A nanobody against a Streptomyces ABM domain-containing protein

The starting design was a nanobody that lay against a helical stretch of an ABM domain-containing protein from Streptomyces, with its CDR3 loop reaching across to a neighbouring strand. Every structure and binding outcome here came from a prediction model, and none was measured.

The target sequence: MAGGYALVVRFTLRDSSAALQFDDLVAQTIEGIRTEAGTLVYAVHTPVDEPLVRVFYELYADRDAFEVHEDQVHTQRFLAAREVLLSNVEVTFLNELEDLSKRPGTEQS

The starting nanobody: QVQLVESGGGLVQAGGSLRLSCAASGFTLSNRETGWYRQAPGKQRELVAAILKRDILDYADFVEGRFTISRGNAKNTVYLQMNSLSVEDTAVYYCATWEFKVSGIYNTYWGQGTQVTVSS

Backbone model:
């Protein structure tokens, strides 16, 4: 059974001001992301005890859907603007094991 | 290996112009998002201008039409033309490019910076 293409991104922000600015950039970007048919999950978190960290879980229908997301103007602007706010970025790309997963209750099809 | 080198900074009087260059080695800039950033003493580094995919241009609000980012693909270089400079533009200017690697490593490559000093 084929599953989606996903990633986990861990962002470490420079300080509290950078973290607030980062959240504002995400707020400016998320409306465009919500229009992306192939973006199945785009979830933004803070770890419980790390206020300068943001963890994104992103699930795409396939690799091509991820590339479509990467090509969006809202994504490209986010990538350029966030660079000065970060002290570190860690990315793990994932193959979804769909038969071992439960996706959020919101359906796109 | 990816290297970015900025040049073209210097001392200029208010109202003057400078053209900054960002030269790349180890890769081709023609298909890469590239940004110019600056950091004034005591301030955080901030975005000035970027060339995005499909050569869409993005400028910070404070640029107010005074700067132009452009590509010189034959020279593997990105430029920042800065006109109508004021003392507020005094900063170290950096170029950067970013990518996700196939191995899952996300990287941003920064130049070492070039100083721009605007005197009144």
């Amino acid at each position: 059974m084929a599953g989606g293409y996903a990633l986990v991104v861990r962002f470490t922000l420079r300080d509290s001001s950078a973290a607030l600015q980062f959240d504002d950039l995400v707020a400016q970007t998320i409306e465009g992301i919500r229009t992306e048919a192939g973006t199945l999950v785009y979830a933004v978190h803070t770890p419980v005890d790390e206020p300068l960290v943001r963890v994104f879980y992103e699930l795409y229908a396939d690799r091509d859907a991820f590339e479509v997301h990467e090509d969006q103007v809202h994504t490209q602007r986010f990538l350029a603007a966030r660079e000065v706010l970060l002290s570190n970025v860690e990315v793990t790309f994932l193959n979804e094991l769909e038969d071992l997963s439960k996706r959020p209750g919101t359906e796109q099809s | 290996q990816v290297q970015l080198v900025e040049s073209g900074g210097g001392l200029v009087q208010a109202g003057g112009s400078l053209r900054l260059s960002c030269a790349a080695s180890g890769f081709t800039l023609s298909n890469r998002e590239t940004g110019w950033y600056r950091q004034a003493p005591g301030k955080q580094r901030e975005l000035v201008a970027a060339i995005l995919k499909r050569d869409i241009l993005d400028y910070a609000d404070f640029v107010e039409g005074r700067f132009t980012i452009s590509r010189g693909n034959a020279k593997n270089t990105v430029y920042l033309q800065m006109n109508s400079l004021s003392v507020e533009d005094t900063a170290v200017y950096y170029c950067a490019t970013w990518e996700f690697k196939v191995s899952g490593i996300y990287n941003t490559y920064w130049g070492q910076g070039t100083q721009v000093t605007v005197s009144s």

Residues are numbered sequentially along each chain, without an antibody scheme. The nanobody's framework covered target A80, E83 and V84, using Y37, R45, L47 and W110. In CDR2, K53 formed a salt bridge with target D71, L52 lay against target Q76 and R77, and D58 also touched that arginine. In CDR3, W98, F100 and Y106 presented aromatic rings, and T108 hydrogen bonded to target E83. Each candidate was built from the current lead and compared with it, beginning with this design.

The first candidate swapped D to V at position 58 and F to A at position 100, and was a poorer predicted binder. Binder D58 had rested against target R77, and the phenylalanine against target E70, V91 and F93. The variant could not be placed reliably, so losing either the charge or the ring may have mattered.

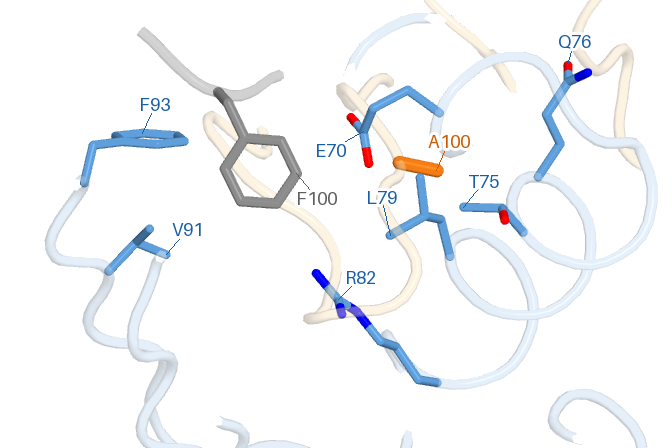
F to A at position 100 near target E70, V91 and F93, with the old side chain gray, the new one orange and target residues blue. These views use one predicted model apiece and draw its polar contacts as dashes; some don't hold up in repeat predictions, and the text doesn't count them.

Swapping K to S at position 53 and G to S at position 104 was predicted to destabilize the complex greatly. The lysine had engaged target D71 and Q76, whereas the glycine only grazed the strand. No dependable pose emerged, but a short, neutral serine cannot replace a salt bridge.

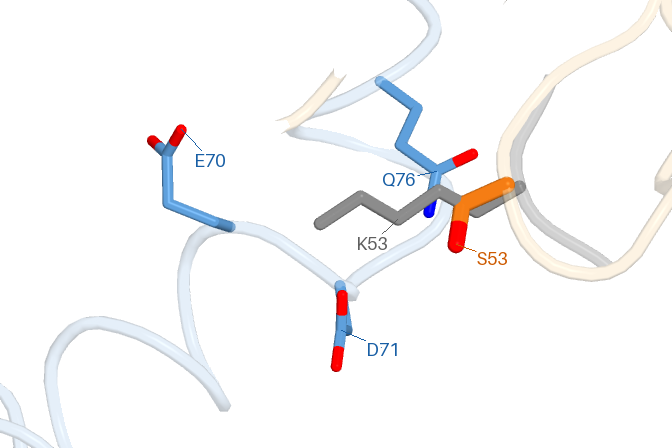
K to S at position 53, beside target E70, D71 and Q76.

Next came W to Y at position 98 and Y to Q at position 106, giving a poorer predicted binder. The tryptophan had covered target L79 and A80. Binder Y106 had hydrogen bonded to target R82 and E83 while leaning on V89 and V91. The new placement was uncertain, though reduced aromatic surface was a plausible cost.

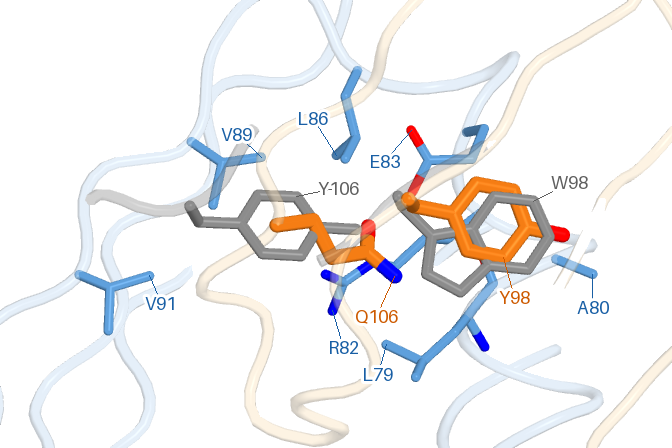
W to Y at position 98 and Y to Q at position 106, near target L79, A80, R82 and E83.

At the same sites, W to V at position 98 and Y to L at position 106 were predicted to destabilize the complex. Both replacements were hydrophobic, but valine had far less reach than tryptophan, and leucine lacked tyrosine's hydroxyl. With two swaps and no trustworthy pose, neither could be singled out.

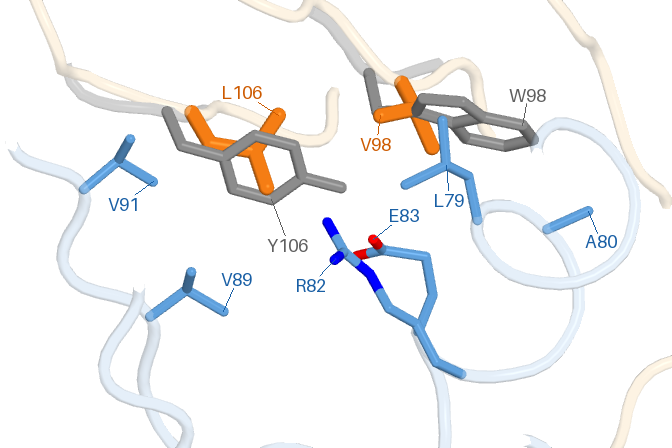
W to V at position 98 and Y to L at position 106, near target L79, E83 and V91.

A candidate with K to R at position 53 and Y to D at position 106 was a poorer predicted binder. Its docking was unresolved. Arginine kept the positive charge that had paired with target D71, while aspartate removed a ring and may have put a negative charge too close to target E83.

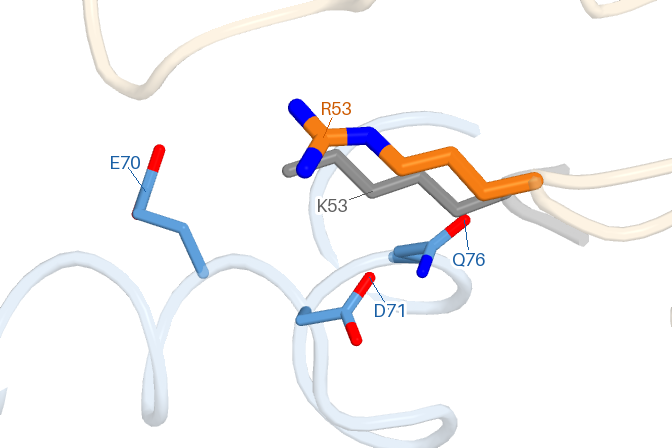
K to R at position 53, beside target E70, D71 and Q76.

Changing D to L at position 58 and W to Y at position 98 left predicted binding about the same. Leucine still touched target R77, and tyrosine met target A80 and E83 in place of L79 and A80. Binder Q44 also reached target R14, and binder I56 reached target V73. Another large aromatic thus seemed tolerable at 98 in this pairing, but the swaps were not kept.

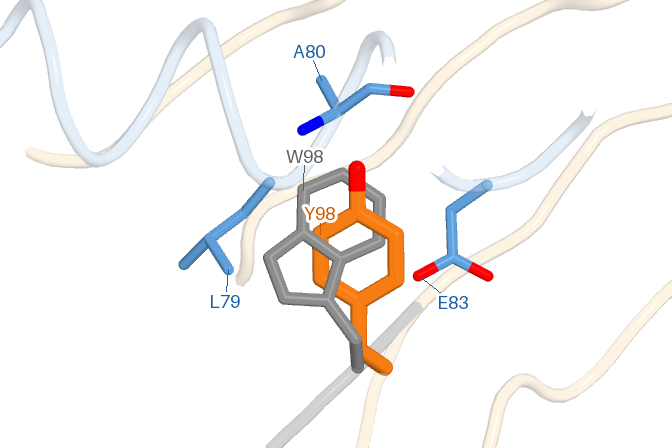
W to Y at position 98, near target L79, A80 and E83.

With K to I at position 53 and K to L at position 101, the nanobody became a poorer predicted binder. Binder K101 had only brushed target F93, so the lost charge opposite target D71 seemed the likelier cause, although there was no reliable structure to check.

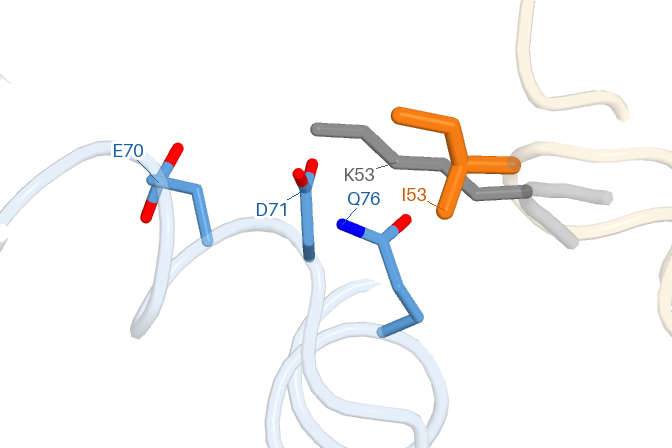
K to I at position 53, beside target E70, D71 and Q76.

Pairing K to G at position 53 with Y to L at position 106 was predicted to destabilize the complex severely. Glycine removed the side chain that had met target D71 and Q76, and may have loosened CDR2. Leucine could not make tyrosine's side-chain hydrogen bonds. The resulting arrangement was uncertain.

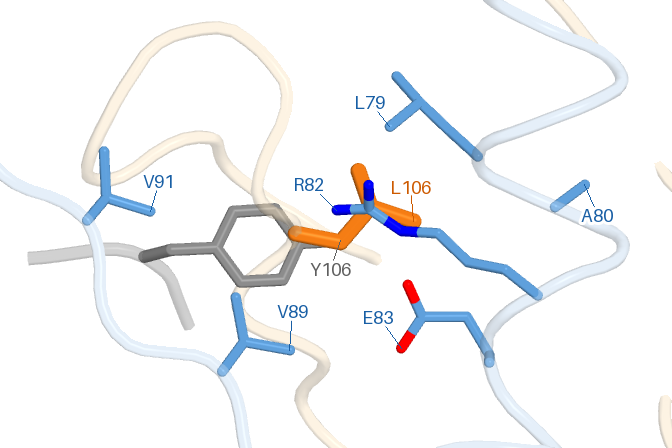
Y to L at position 106, near target L79, R82, E83 and V91.

Swapping K to Y at position 53 and D to R at position 58 produced a poorer predicted binder. It had no convincing pose, but both swaps plausibly worked against the local charges, depriving target D71 of its partner and setting an arginine beside target R77.

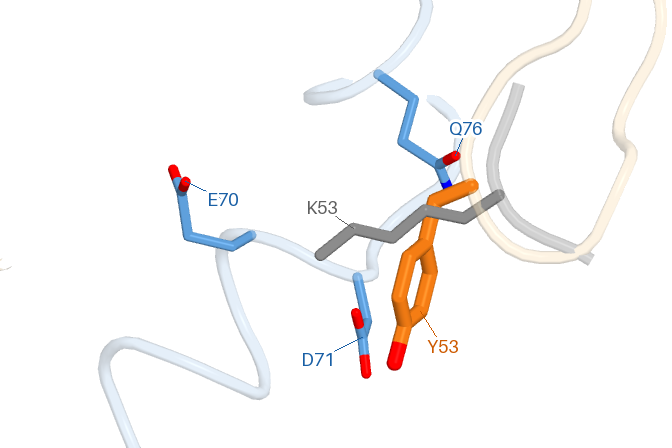
K to Y at position 53, beside target E70, D71 and Q76.

Then K to S at position 53 was combined with Y to E at position 106, making a far poorer predicted binder. Its placement was unclear, but serine could not form the salt bridge to target D71, and glutamate may have repelled target E83. Candidates with tiny residues at 53 had fared worse than those with larger ones, hinting that bulk mattered, though each carried a second swap.

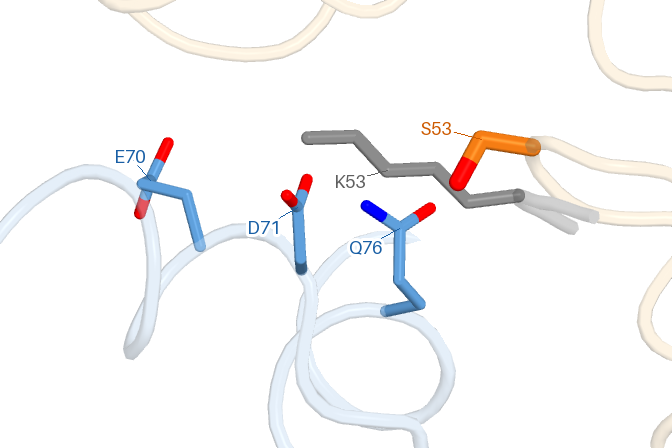
K to S at position 53, with target E70, D71 and Q76.

The next candidate carried F to N at position 100 and Y to L at position 106, and was a far better predicted binder. The nanobody shifted on the target. Asparagine gave up the ring's packing and only grazed target E70, while leucine settled against target L79 and E83, away from the tyrosine's partners V89 and V91. Binder I56, V102 and S103 gained contacts with target V73, F93 and F66, respectively. Binder K53 lost its salt bridge, and binder Y37 its contact with target E83.

The same leucine had appeared in two losing candidates, so its value probably depended on its company. Removing both rings may have let CDR3 find a better seat. This became the current lead, and both swaps were carried forward.

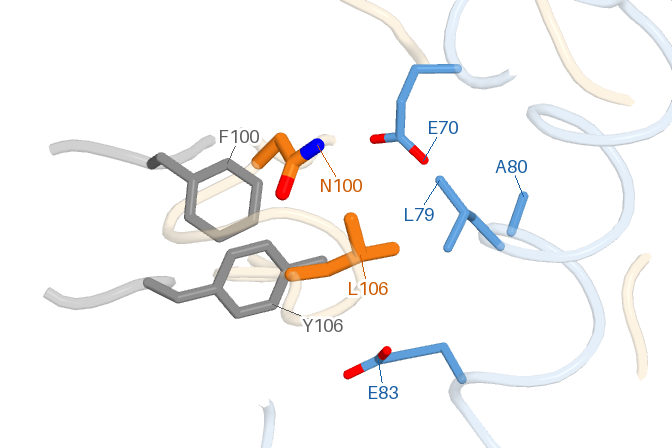
F to N at position 100 and Y to L at position 106, near target E70, L79 and E83.

From there, I to H at position 105 and L to P at position 106 were predicted to destabilize the complex greatly. The isoleucine had covered target V89 and V91, and the leucine target L79 and E83. No reliable pose remained. Histidine's polarity and proline's constrained backbone could each have disrupted that packing.

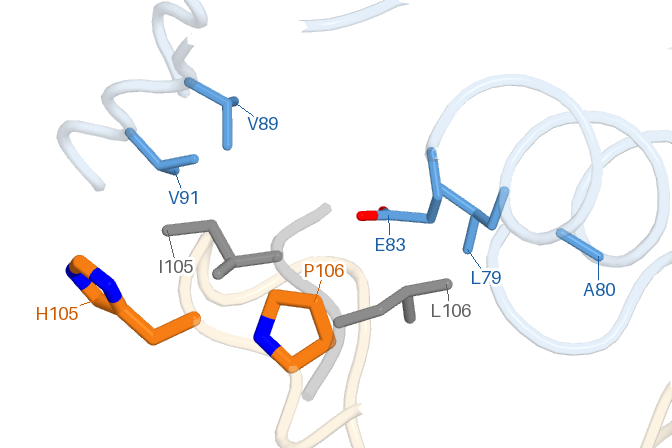
I to H at position 105 and L to P at position 106, near target L79, E83, V89 and V91.

Swapping S to W at position 103 and G to M at position 104 gave a much poorer predicted binder. Tryptophan kept serine's contacts with target F66 and F93 but lost its hydrogen bond to target E70. Methionine added packing against target V9 and L79, and the binder's K53 salt bridge returned, while its V102 left target F93. These contacts did not explain so large a drop; the loop may have been crowded.

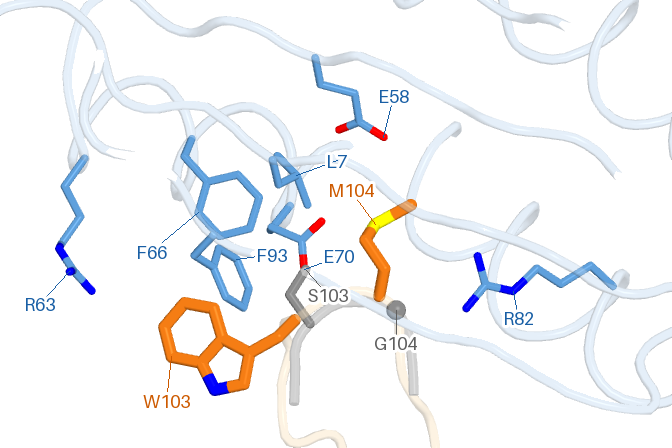
S to W at position 103 and G to M at position 104, near target F66, E70, R82 and F93.

Changing E to N at position 33 and L to R at position 106 was predicted to destabilize the complex sharply. Binder E33, in CDR1, had made only glancing contact with target Q76, so placing a charged arginine where leucine had covered target L79 seemed the likelier cost, though no dependable pose confirmed it.

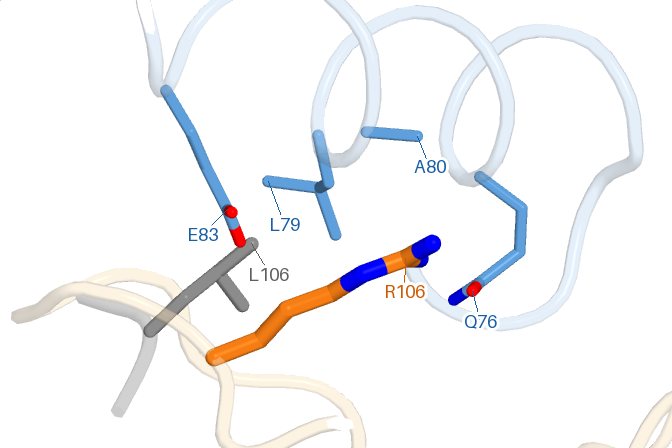
L to R at position 106, near target Q76, L79, A80 and E83.

Another pair, S to V at position 103 and G to F at position 104, was predicted to destabilize the complex. Valine touched a broader hydrophobic patch than serine had, including target L7, V9 and V91. Phenylalanine also met target V91 but lost glycine's backbone hydrogen bond to target R82. Binder I105 moved from target V89 and V91 to L79 and E83, and binder L106 lost touch with that glutamate. The added bulk may have displaced useful neighbours.

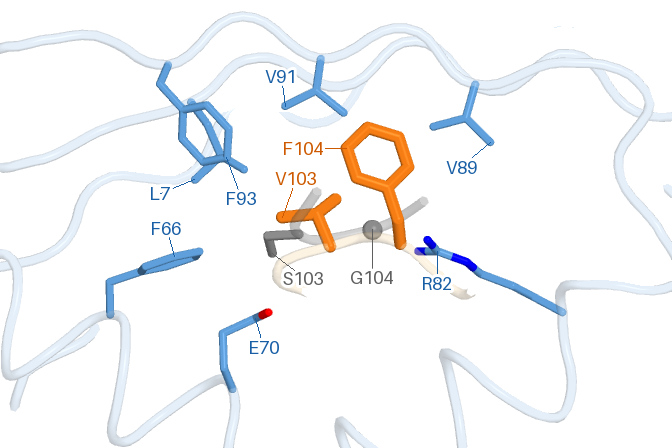
S to V at position 103 and G to F at position 104, near target L7, F66, V91 and F93.

A candidate with R to L at position 54 and L to V at position 106 was a far poorer predicted binder. In the current lead, binder R54 in CDR2 supplied the salt bridge to target D71, which leucine could not do. The smaller valine may also have fallen short of target L79, but the pose was too uncertain to tell.

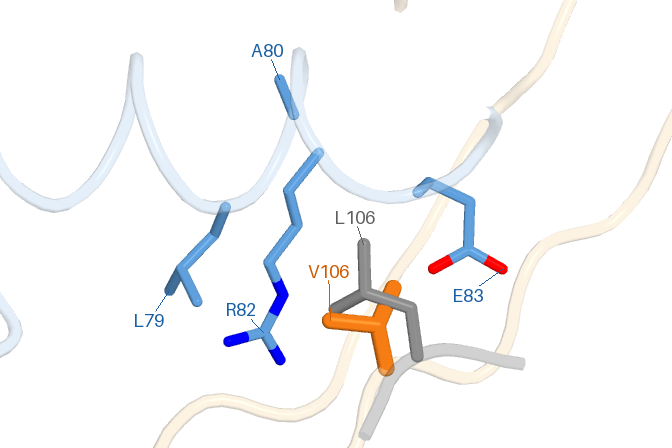
L to V at position 106, near target L79, A80, R82 and E83.

Swapping E to I at position 33 and V to I at position 102 was predicted to stabilize the complex. In CDR1, I33 now packed against target Q76, while binder I102 stayed on target F93. The pose shifted, restoring the binder's K53 salt bridge and letting its W98 touch target L79 and hydrogen bond to E83. The binder gave up R54's salt bridge, S103's packing with target F93 and G104's backbone bond to target R82. Neither swap could be credited alone, and both passed into the current lead.

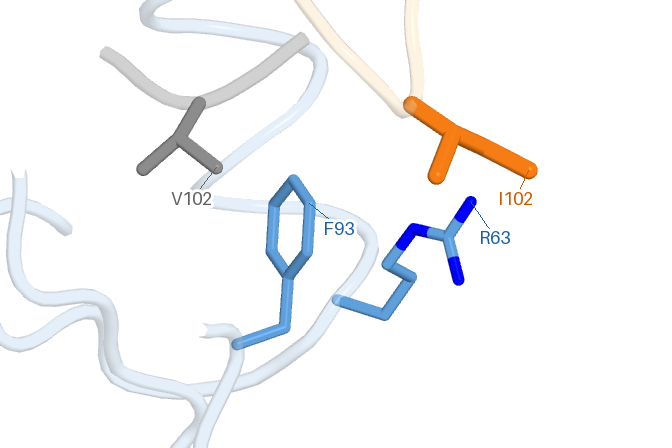
V to I at position 102, near target R63 and F93.

With L to F at position 29 and W to V at position 98, the result was a much poorer predicted binder. Position 29 made no consistent target contact either way. Valine touched only target E83, losing tryptophan's hydrogen bond and its cover of target L79 and A80, which probably accounted for much of the drop.

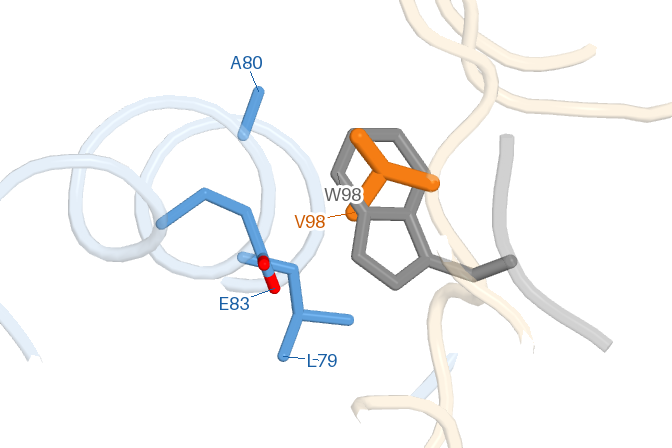
W to V at position 98, near target L79, A80 and E83.

Combining W to H at position 98 with S to W at position 103 was predicted to destabilize the complex. Histidine retained target L79 and E83 but lost A80 and the hydrogen bond. The new tryptophan reached target R63, where serine had only skimmed the strand, apparently without compensating.

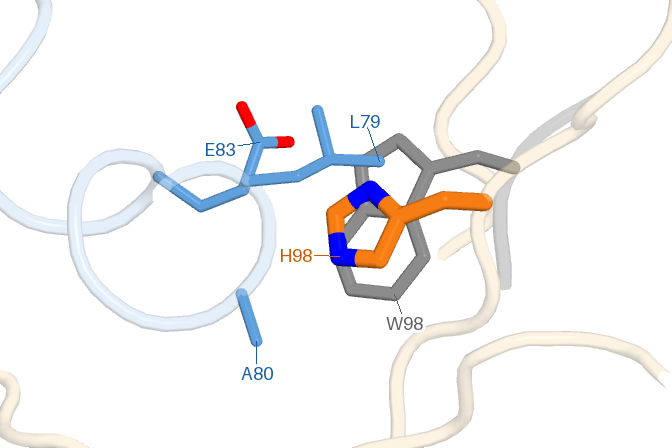
W to H at position 98, near target L79, A80 and E83.

The best design therefore carried E to I at position 33, F to N at position 100, V to I at position 102 and Y to L at position 106, and was a far better predicted binder than the start.

Its sequence: QVQLVESGGGLVQAGGSLRLSCAASGFTLSNRITGWYRQAPGKQRELVAAILKRDILDYADFVEGRFTISRGNAKNTVYLQMNSLSVEDTAVYYCATWENKISGILNTYWGQGTQVTVSS

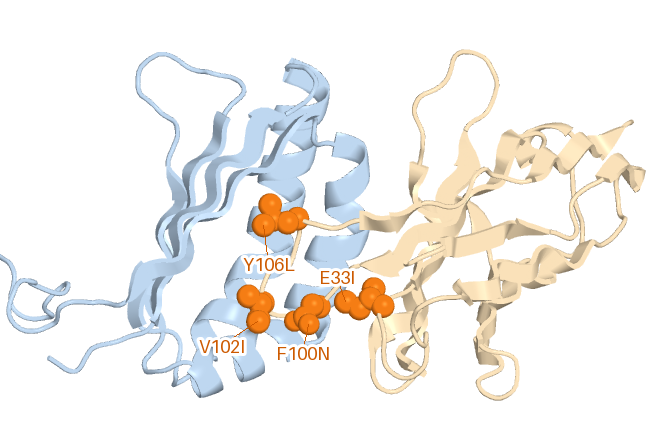
The final complex, with the target pale blue, the binder pale orange and the changed side chains as orange spheres.

The predictions favored framework cover of target A80 through V84, alongside a large aromatic at binder position 98 and a hydrogen bond from binder T108 to target E83. In CDR2, they favored complementary charges, with K53 facing target D71 and D58 facing target R77. Binder isoleucines at 33, 102 and 105 packed against target Q76, F93 and V91, respectively. Binder N100 and L106 were favored as a pair, perhaps for how they seated the loop, since neither was a main contact in the final complex. With the caution that every swap had a partner, the predictions argued against small residues at 53 or 98, bulky pairs at 103 and 104, and charge or proline at 106.